# A helical minibinder at the groove of a truncated hemoglobin

The surface that the binder covers is a long, largely hydrophobic groove between the helices of a group 1 truncated hemoglobin from Luedemannella, with polar and charged side chains around its rim. The first helix of the 64-residue minibinder lies in the groove, and the second runs along its edge. Nothing here is measured: all structures and outcomes come from a predictive model.

Target sequence: MTSTAEPTYYEQVGGGPAVQRLVEVFYDLVWSDPQLAGYFVDADRDRLKVHQARLIAGVLGGPKEYTGRELAEAHQGLHITSDDYDRVVEHLVAACAKLDVPGHIVAAVGDVLADVKPTIATGGAGRP

Starting binder sequence: MSRRRRRRRELIAIIFLTLAIAAAVIAARVLGIDDEEELRRLMDFAPEKAEEMVREYEEEEEEQ

Folding the sequences together gives this model.
């Protein structure tokens, strides 16, 4: 097992506790937003946070063996609107601020999310 | 699928993607990762993983 000899970025930033703190604050903001919360009344928030944490760990650990379940078949488009994206990003920036993430880092987060928005908000798989 | 359930799926995807990207950016800045190619690889990987996680969440939800 080589993960101990080469710690992932996930491990280097404090792993689960640091990640879960950000996830918790962010989800609190989303669930408090009247425009969003109604869509999650039937959702299991704890299970969503578990999947979120797994995603973050995967991203910060880098790809190892990504075989996916034939991801090409699961590439069906998500119809992400610009308004939904912007609203969620606003909550994310607020969550970072609540956790006292340094301002220049919060700014970098915002800049990257703005840069990738055209790819994500208009780029659901299978666009005609 | 109902319009409300489709909207929830879309919102979950946005949440997964944006938070994963934010985590990657924060980690890079905290750890001093200045290799632009490494950071780009982290960013490019996130959408693919988020799509997988949405699918896994939905499969688990239907099993309940």
């Amino acid at each position: 097992m080589t993960s101990t000899a080469e710690p992932t970025y996930y491990e280097q930033v404090g792993g689960g506790p640091a990640v879960q703190r950000l996830v918790e604050v962010f989800y609190d903001l989303v669930w408090s937003d009247p425009q969003l919360a109604g869509y999650f009344v039937d959702a299991d928030r704890d299970r969503l946070k578990v999947h979120q944490a797994r995603l973050i760990a995967g991203v910060l650990g880098g790809p190892k063996e990504y075989t996916g379940r034939e991801l090409a078949e699961a590439h069906q488009g998500l119809h992400i609107t610009s308004d939904d994206y912007d609203r969620v990003v606003e909550h994310l920036v607020a969550a970072c601020a609540k956790l006292d993430v340094p301002g220049h880092i919060v700014a970098a987060v915002g800049d990257v999310l703005a840069d990738v928005k055209p790819t994500i908000a208009t780029g659901g798989a299978g666009r005609p | 699928m109902s319009r409300r359930r489709r909207r929830r799926r879309e919102l979950i995807a946005i949440i997964f993607l944006t938070l994963a990207i934010a985590a990657a950016v924060i980690a890079a800045r905290v750890l001093g990762i200045d290799d632009e190619e490494e950071l780009r690889r982290l960013m490019d990987f996130a959408p693919e993983k988020a799509e997988e996680m949405v699918r896994e969440y939905e499969e688990e939800e239907e099993e309940q």

Each trial makes one or more swaps in the parent sequence, meaning the best binder so far, and is compared with it.

## The rim and the groove floor

Trial 1, E38->V, has no appreciable predicted effect. On the binder's second helix, E38 rests against target Y9 and hydrogen bonds to it, whereas valine makes no lasting contact. That bond appears dispensable, although new contacts with target V116 and T119 may compensate. The swap is not kept.

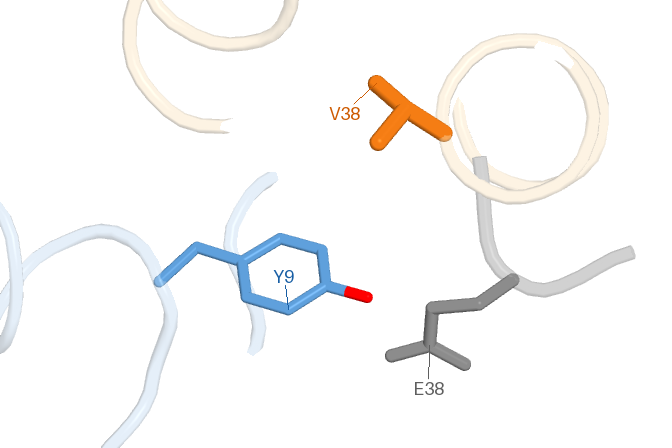
E38->V beside target Y9, with the old binder laid onto the new pose, the old side chain gray, the new one orange and the target blue. Each close-up shows one of several predicted models, with close polar atoms joined by dashes; the text goes by what most predictions agree on, which may be fewer bonds.

Trial 2, L19->K, underperforms in silico. Binder L19, midway along the first helix, sits among target L22, V23, F26, Q52 and I56. Lysine gains a hydrogen bond to Q52 but loses L22 and V23, and burying its charge in this oily pocket is probably costly.

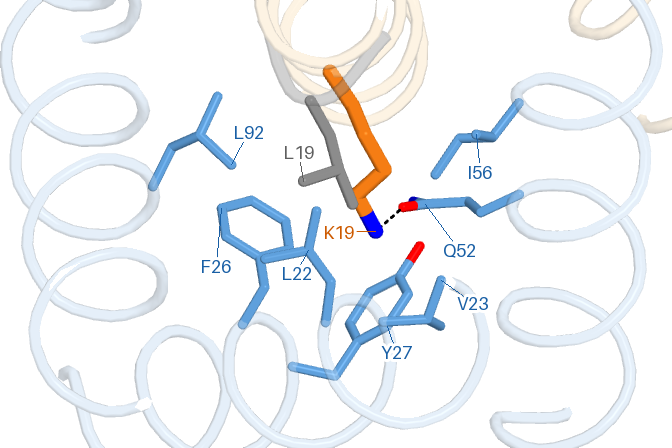
L19->K among target L22, V23, F26, Q52 and I56.

In trial 3, L19->I leaves the prediction about level, and leucine stays. Isoleucine also loses target L22 and V23 while keeping F26, Q52 and I56. This suggests that lysine's drawback lies in its charge more than in the lost packing.

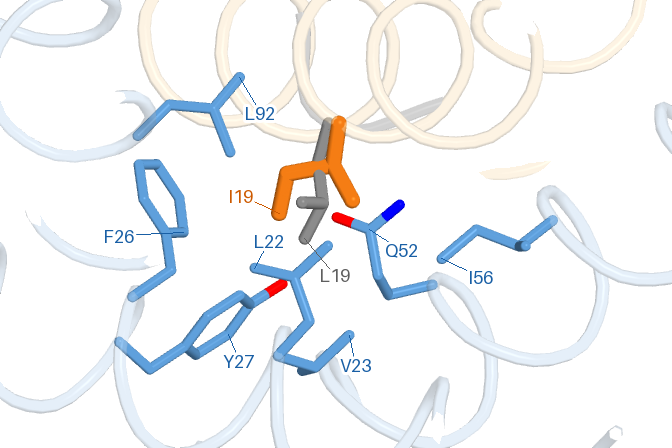
L19->I among target L22, V23, F26, Q52 and I56.

Trial 4, I14->S + A22->V + E38->D, is far less likely to bind, by the model. In the parent sequence, I14 meets target I80, D84, Y85 and V88, A22 meets L92 and V109, and E38 meets Y9. The variant cannot be placed reliably. Serine in a mostly nonpolar pocket is a plausible cause, but no swap is isolated.

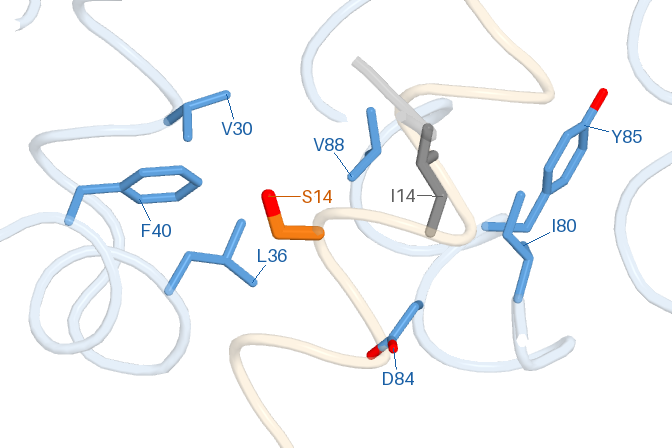
I14->S near target I80, D84, Y85 and V88, laid onto the earlier pose.

With V25->I in trial 5, the binder is predicted to bind more tightly. Both side chains reach from the first helix to target A108, V109 and V112, so the extra carbon presumably fills the same patch more snugly. Binder F45 also gains contact with target G58. I25 enters the parent sequence.

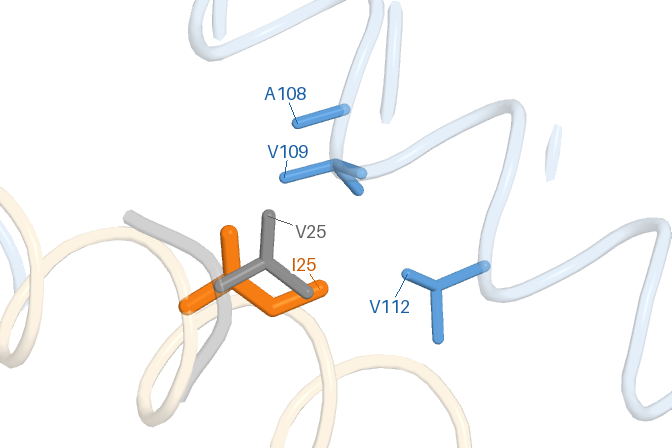
V25->I against target A108, V109 and V112.

## Aromatic contacts and neighboring pockets

Trial 6, R8->Y + A13->W + F45->V, has a strongly negative predicted effect. Beforehand, binder R8 lies on target Y39 and F40, A13 on L78, and F45 on G58, V59 and Y66. Afterward, no dependable arrangement emerges. Crowding by tryptophan or loss of the phenyl ring could each contribute.

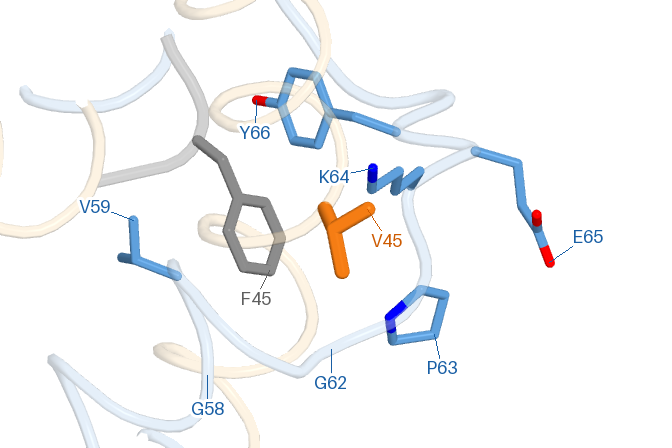
F45->V near target G58, V59 and Y66, laid onto the earlier pose.

Trial 7, I14->L, performs much like the parent sequence in silico and is not adopted. Leucine keeps target I80, Y85 and V88 but no longer touches D84. The pocket seems to accept either branching pattern in a hydrophobic side chain of this size.

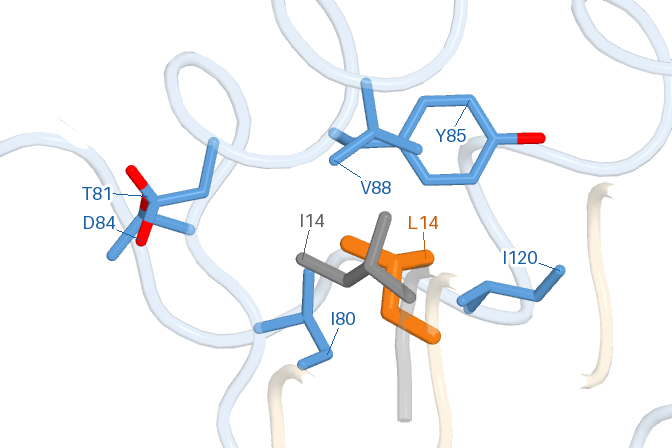
I14->L among target I80, D84, Y85 and V88.

For F45->W in trial 8, the predicted effect is negative. Phenylalanine on the binder's second helix spans target G58, V59 and Y66, while tryptophan retains only G58. The larger ring apparently cannot settle onto the same surface.

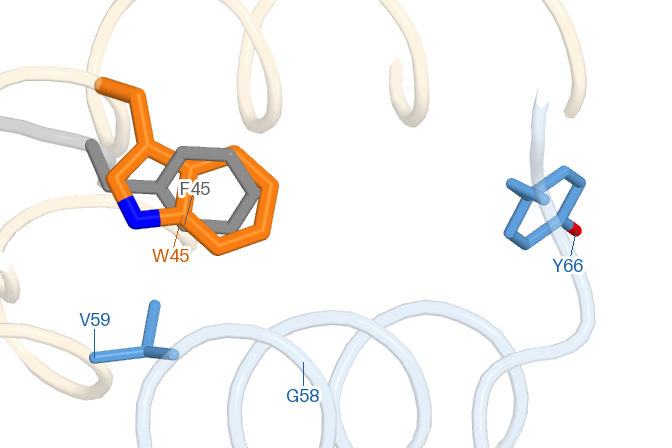
F45->W beside target G58, V59 and Y66.

Trial 9, R8->I + L11->Y + F16->R, underperforms severely in silico. In the parent sequence, R8 and L11 share target Y39 and F40, and F16 sits among target L48, H51, Q52 and L55. The variant's position is too uncertain for its contacts to be read. Bulk at 11 and a buried charge at 16 are both possible causes.

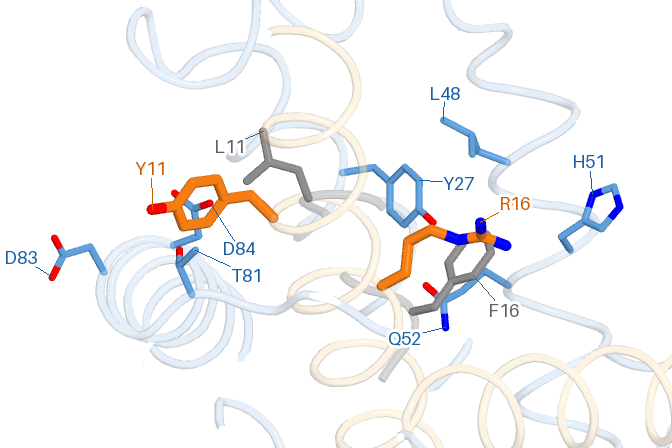
L11->Y + F16->R near target L48, H51, Q52 and D84, laid onto the earlier pose.

Trial 10, F16->T, is predicted to bind much more weakly. Threonine touches target L55 and hydrogen bonds to Q52, but gives up the ring's contacts with L48 and H51 and the backbone bond to Q52. A small polar side chain probably leaves much of this pocket empty.

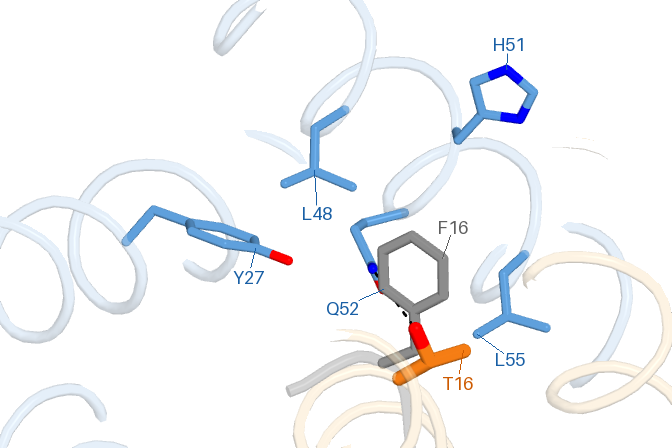
F16->T among target L48, H51, Q52 and L55.

## The ends of the groove and its polar edge

In trial 11, R7->Y + R40->H + E48->D makes binding far less likely, by the model. Binder R7 originally forms a salt bridge with target D84, E48 pairs with target R69 and hydrogen bonds to Y66, and R40 has no regular partner. The variant yields no trustworthy complex, so disruption of those charge pairs remains a conjecture.

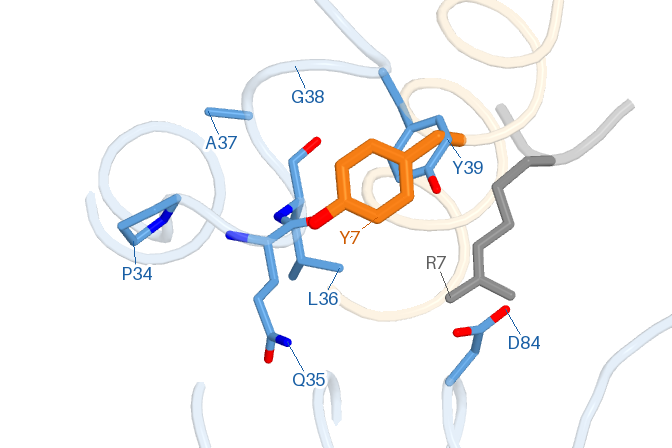
R7->Y near target L36, Y39 and D84, laid onto the earlier pose.

Trial 12, L31->F, underperforms in silico. At the end of the binder's first helix, L31 has no persistent contact in the parent sequence, while phenylalanine reaches target Q12 and V13. However, binder A13 loses target L78, and F45 loses G58 and V59. The local gain may come at the cost of fit elsewhere.

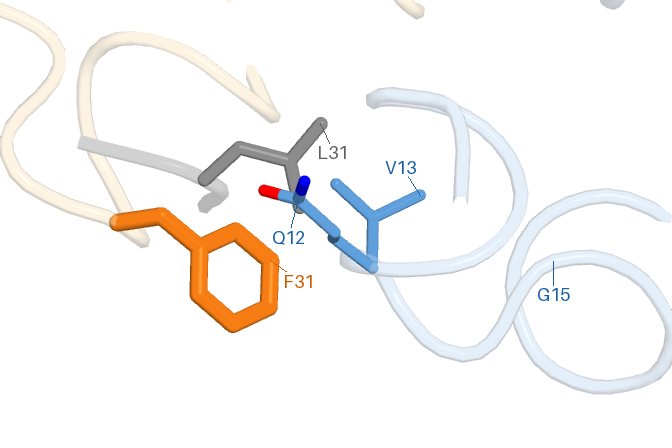
L31->F beside target Q12, V13 and G15.

The predicted effect of L11->I in trial 13 is negative. Isoleucine keeps target L36, Y39 and F40 but loses D84. Branching next to the backbone may suit this early turn of the binder's first helix less well, though the contacts change too little to be sure.

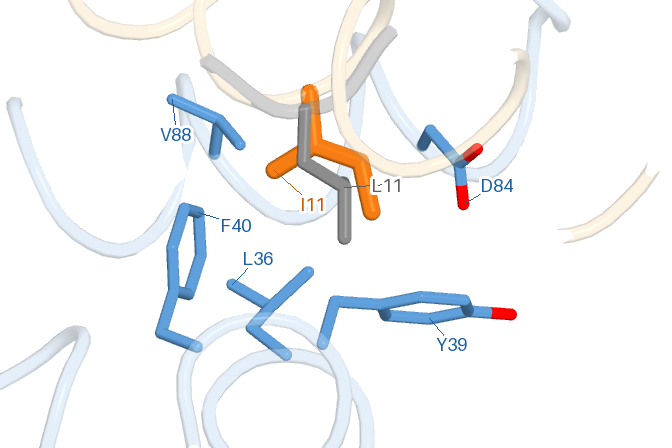
L11->I among target L36, Y39, F40 and D84.

Trial 14, P47->R, outperforms the parent sequence in silico. Proline in the binder's second helix only grazes target L71, A74, H75 and L78, whereas arginine hydrogen bonds to the backbone and side chain of target T119. Its long polar reach may explain the gain, as may removing a proline from a helix. The swap is carried forward with I25.

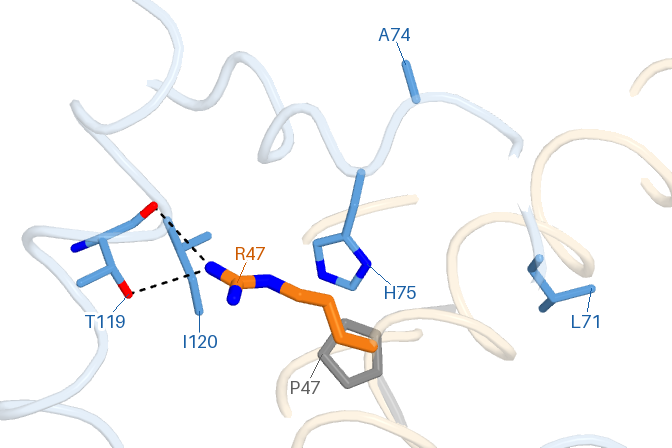
P47->R near target L71, A74, H75 and T119.

## Close packing along the groove walls

A23->L, in trial 15, has a large negative predicted effect. Both side chains touch target I56 from the first helix, so leucine finds no new partner. Meanwhile binder A27 loses target L60, and hydrogen bonding weakens between binder R47 and target T119 and disappears between binder Y57 and target R47. The added bulk may wedge the surfaces apart.

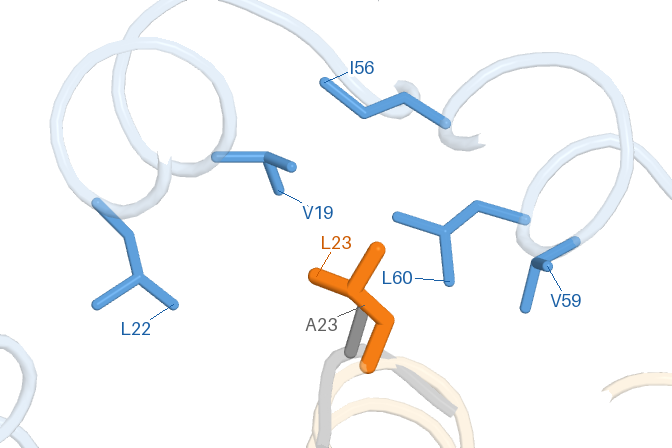
A23->L near target I56, V59 and L60.

Trial 16, A46->M, is much less likely to bind, by the model. Alanine on the binder's second helix lies against target V59, and the methionine variant has no well-defined placement. There may be room here for little more than a methyl group.

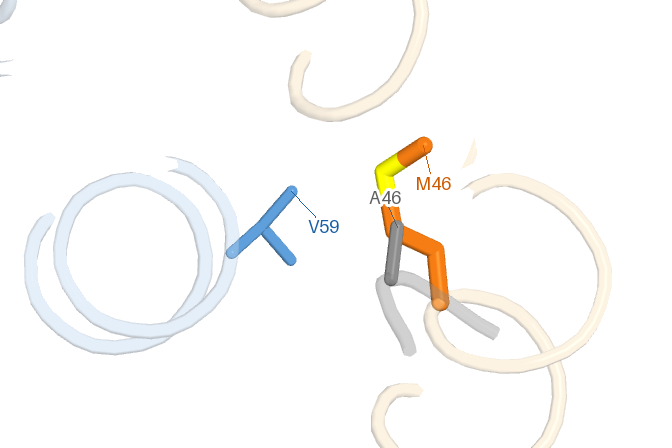
A46->M beside target V59.

In trial 17, L11->W underperforms by a wide margin in silico. Leucine nestles against target L36, Y39 and F40, but with tryptophan the model cannot seat the binder convincingly. The ring is probably too bulky, which would also fit the tyrosine-containing variant of trial 9.

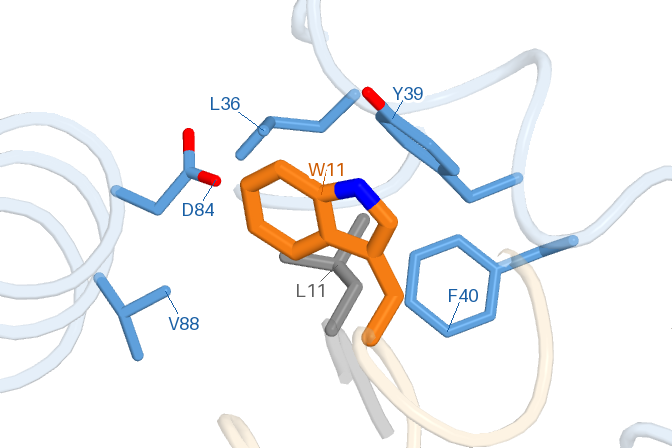
L11->W near target L36, Y39, F40 and D84.

With F16->L in trial 18, predicted binding is far weaker. Leucine retains target L48, Q52 and L55 but, like threonine, loses H51 and the backbone hydrogen bond to Q52. Hydrophobicity alone thus seems insufficient, and the size and flat face of the phenyl ring probably matter.

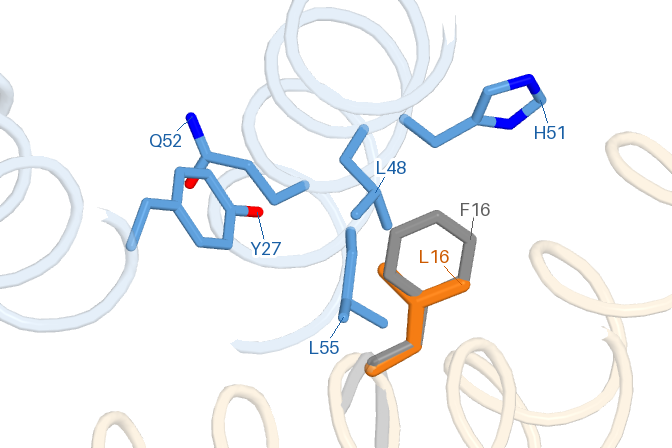
F16->L among target L48, H51, Q52 and L55.

Trial 19, L11->M + I14->L + I15->M, is predicted to bind more tightly, and all three swaps are kept. Binder M11 trades target L36 for D84, L14 trades D84 for L78, and M15 trades V88 for V30 while staying on F26, Y27 and F40. Flexible methionines may adapt well to this aromatic wall. I14->L is neutral alone in an earlier parent sequence, but neither methionine is tested separately, so the gain belongs to the combination.

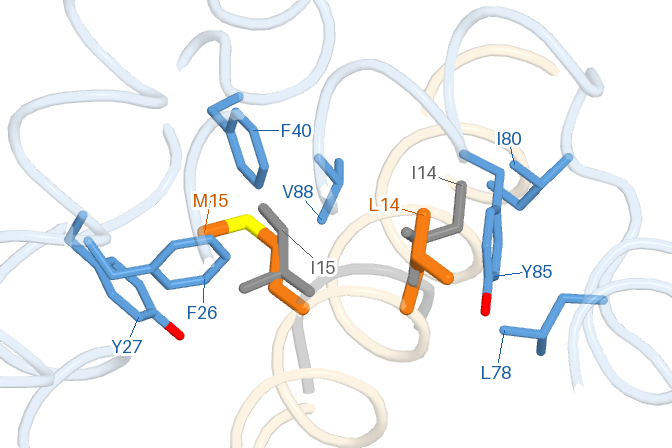
I15->M + I14->L among target F26, Y27, F40, L78, I80, Y85 and V88.

## The interface as a whole

The best design is that of trial 19, which carries L11->M + I14->L + I15->M + V25->I + P47->R. It far outperforms the starting binder in silico, and its interface is modelled with confidence.

Final binder sequence: MSRRRRRRREMIALMFLTLAIAAAIIAARVLGIDDEEELRRLMDFAREKAEEMVREYEEEEEEQ

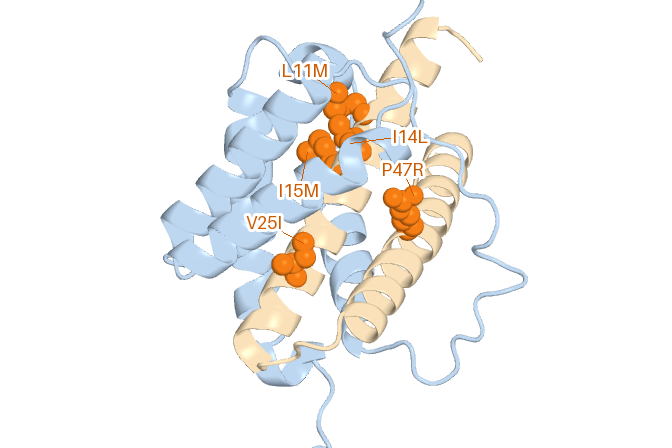
The whole final complex, with the target pale blue, the binder pale orange and side chains that differ from the start as orange spheres.

The predictions favor a first helix whose hydrophobic face closely matches the groove. Binder position 16 does best with phenylalanine against target H51 and its neighbors, positions 14 and 19 accept leucine or isoleucine, and position 25 prefers isoleucine to valine. Methionines at 11 and 15 are favored in combination with L14. On the second helix, the model prefers phenylalanine at 45, against target V59 and Y66, and arginine at 47, within reach of target T119. The hydrogen bond from binder E38 appears optional.

The model disfavors enlarging the binder's alanines at 23 and 46, burying a charge at 19, or replacing the ring at 16 with a smaller side chain. It also disfavors isoleucine at 11, tryptophan at 11 or 45, and phenylalanine at 31. Across this groove, predicted binding seems to depend more on the shape of each side chain than on added hydrophobic bulk.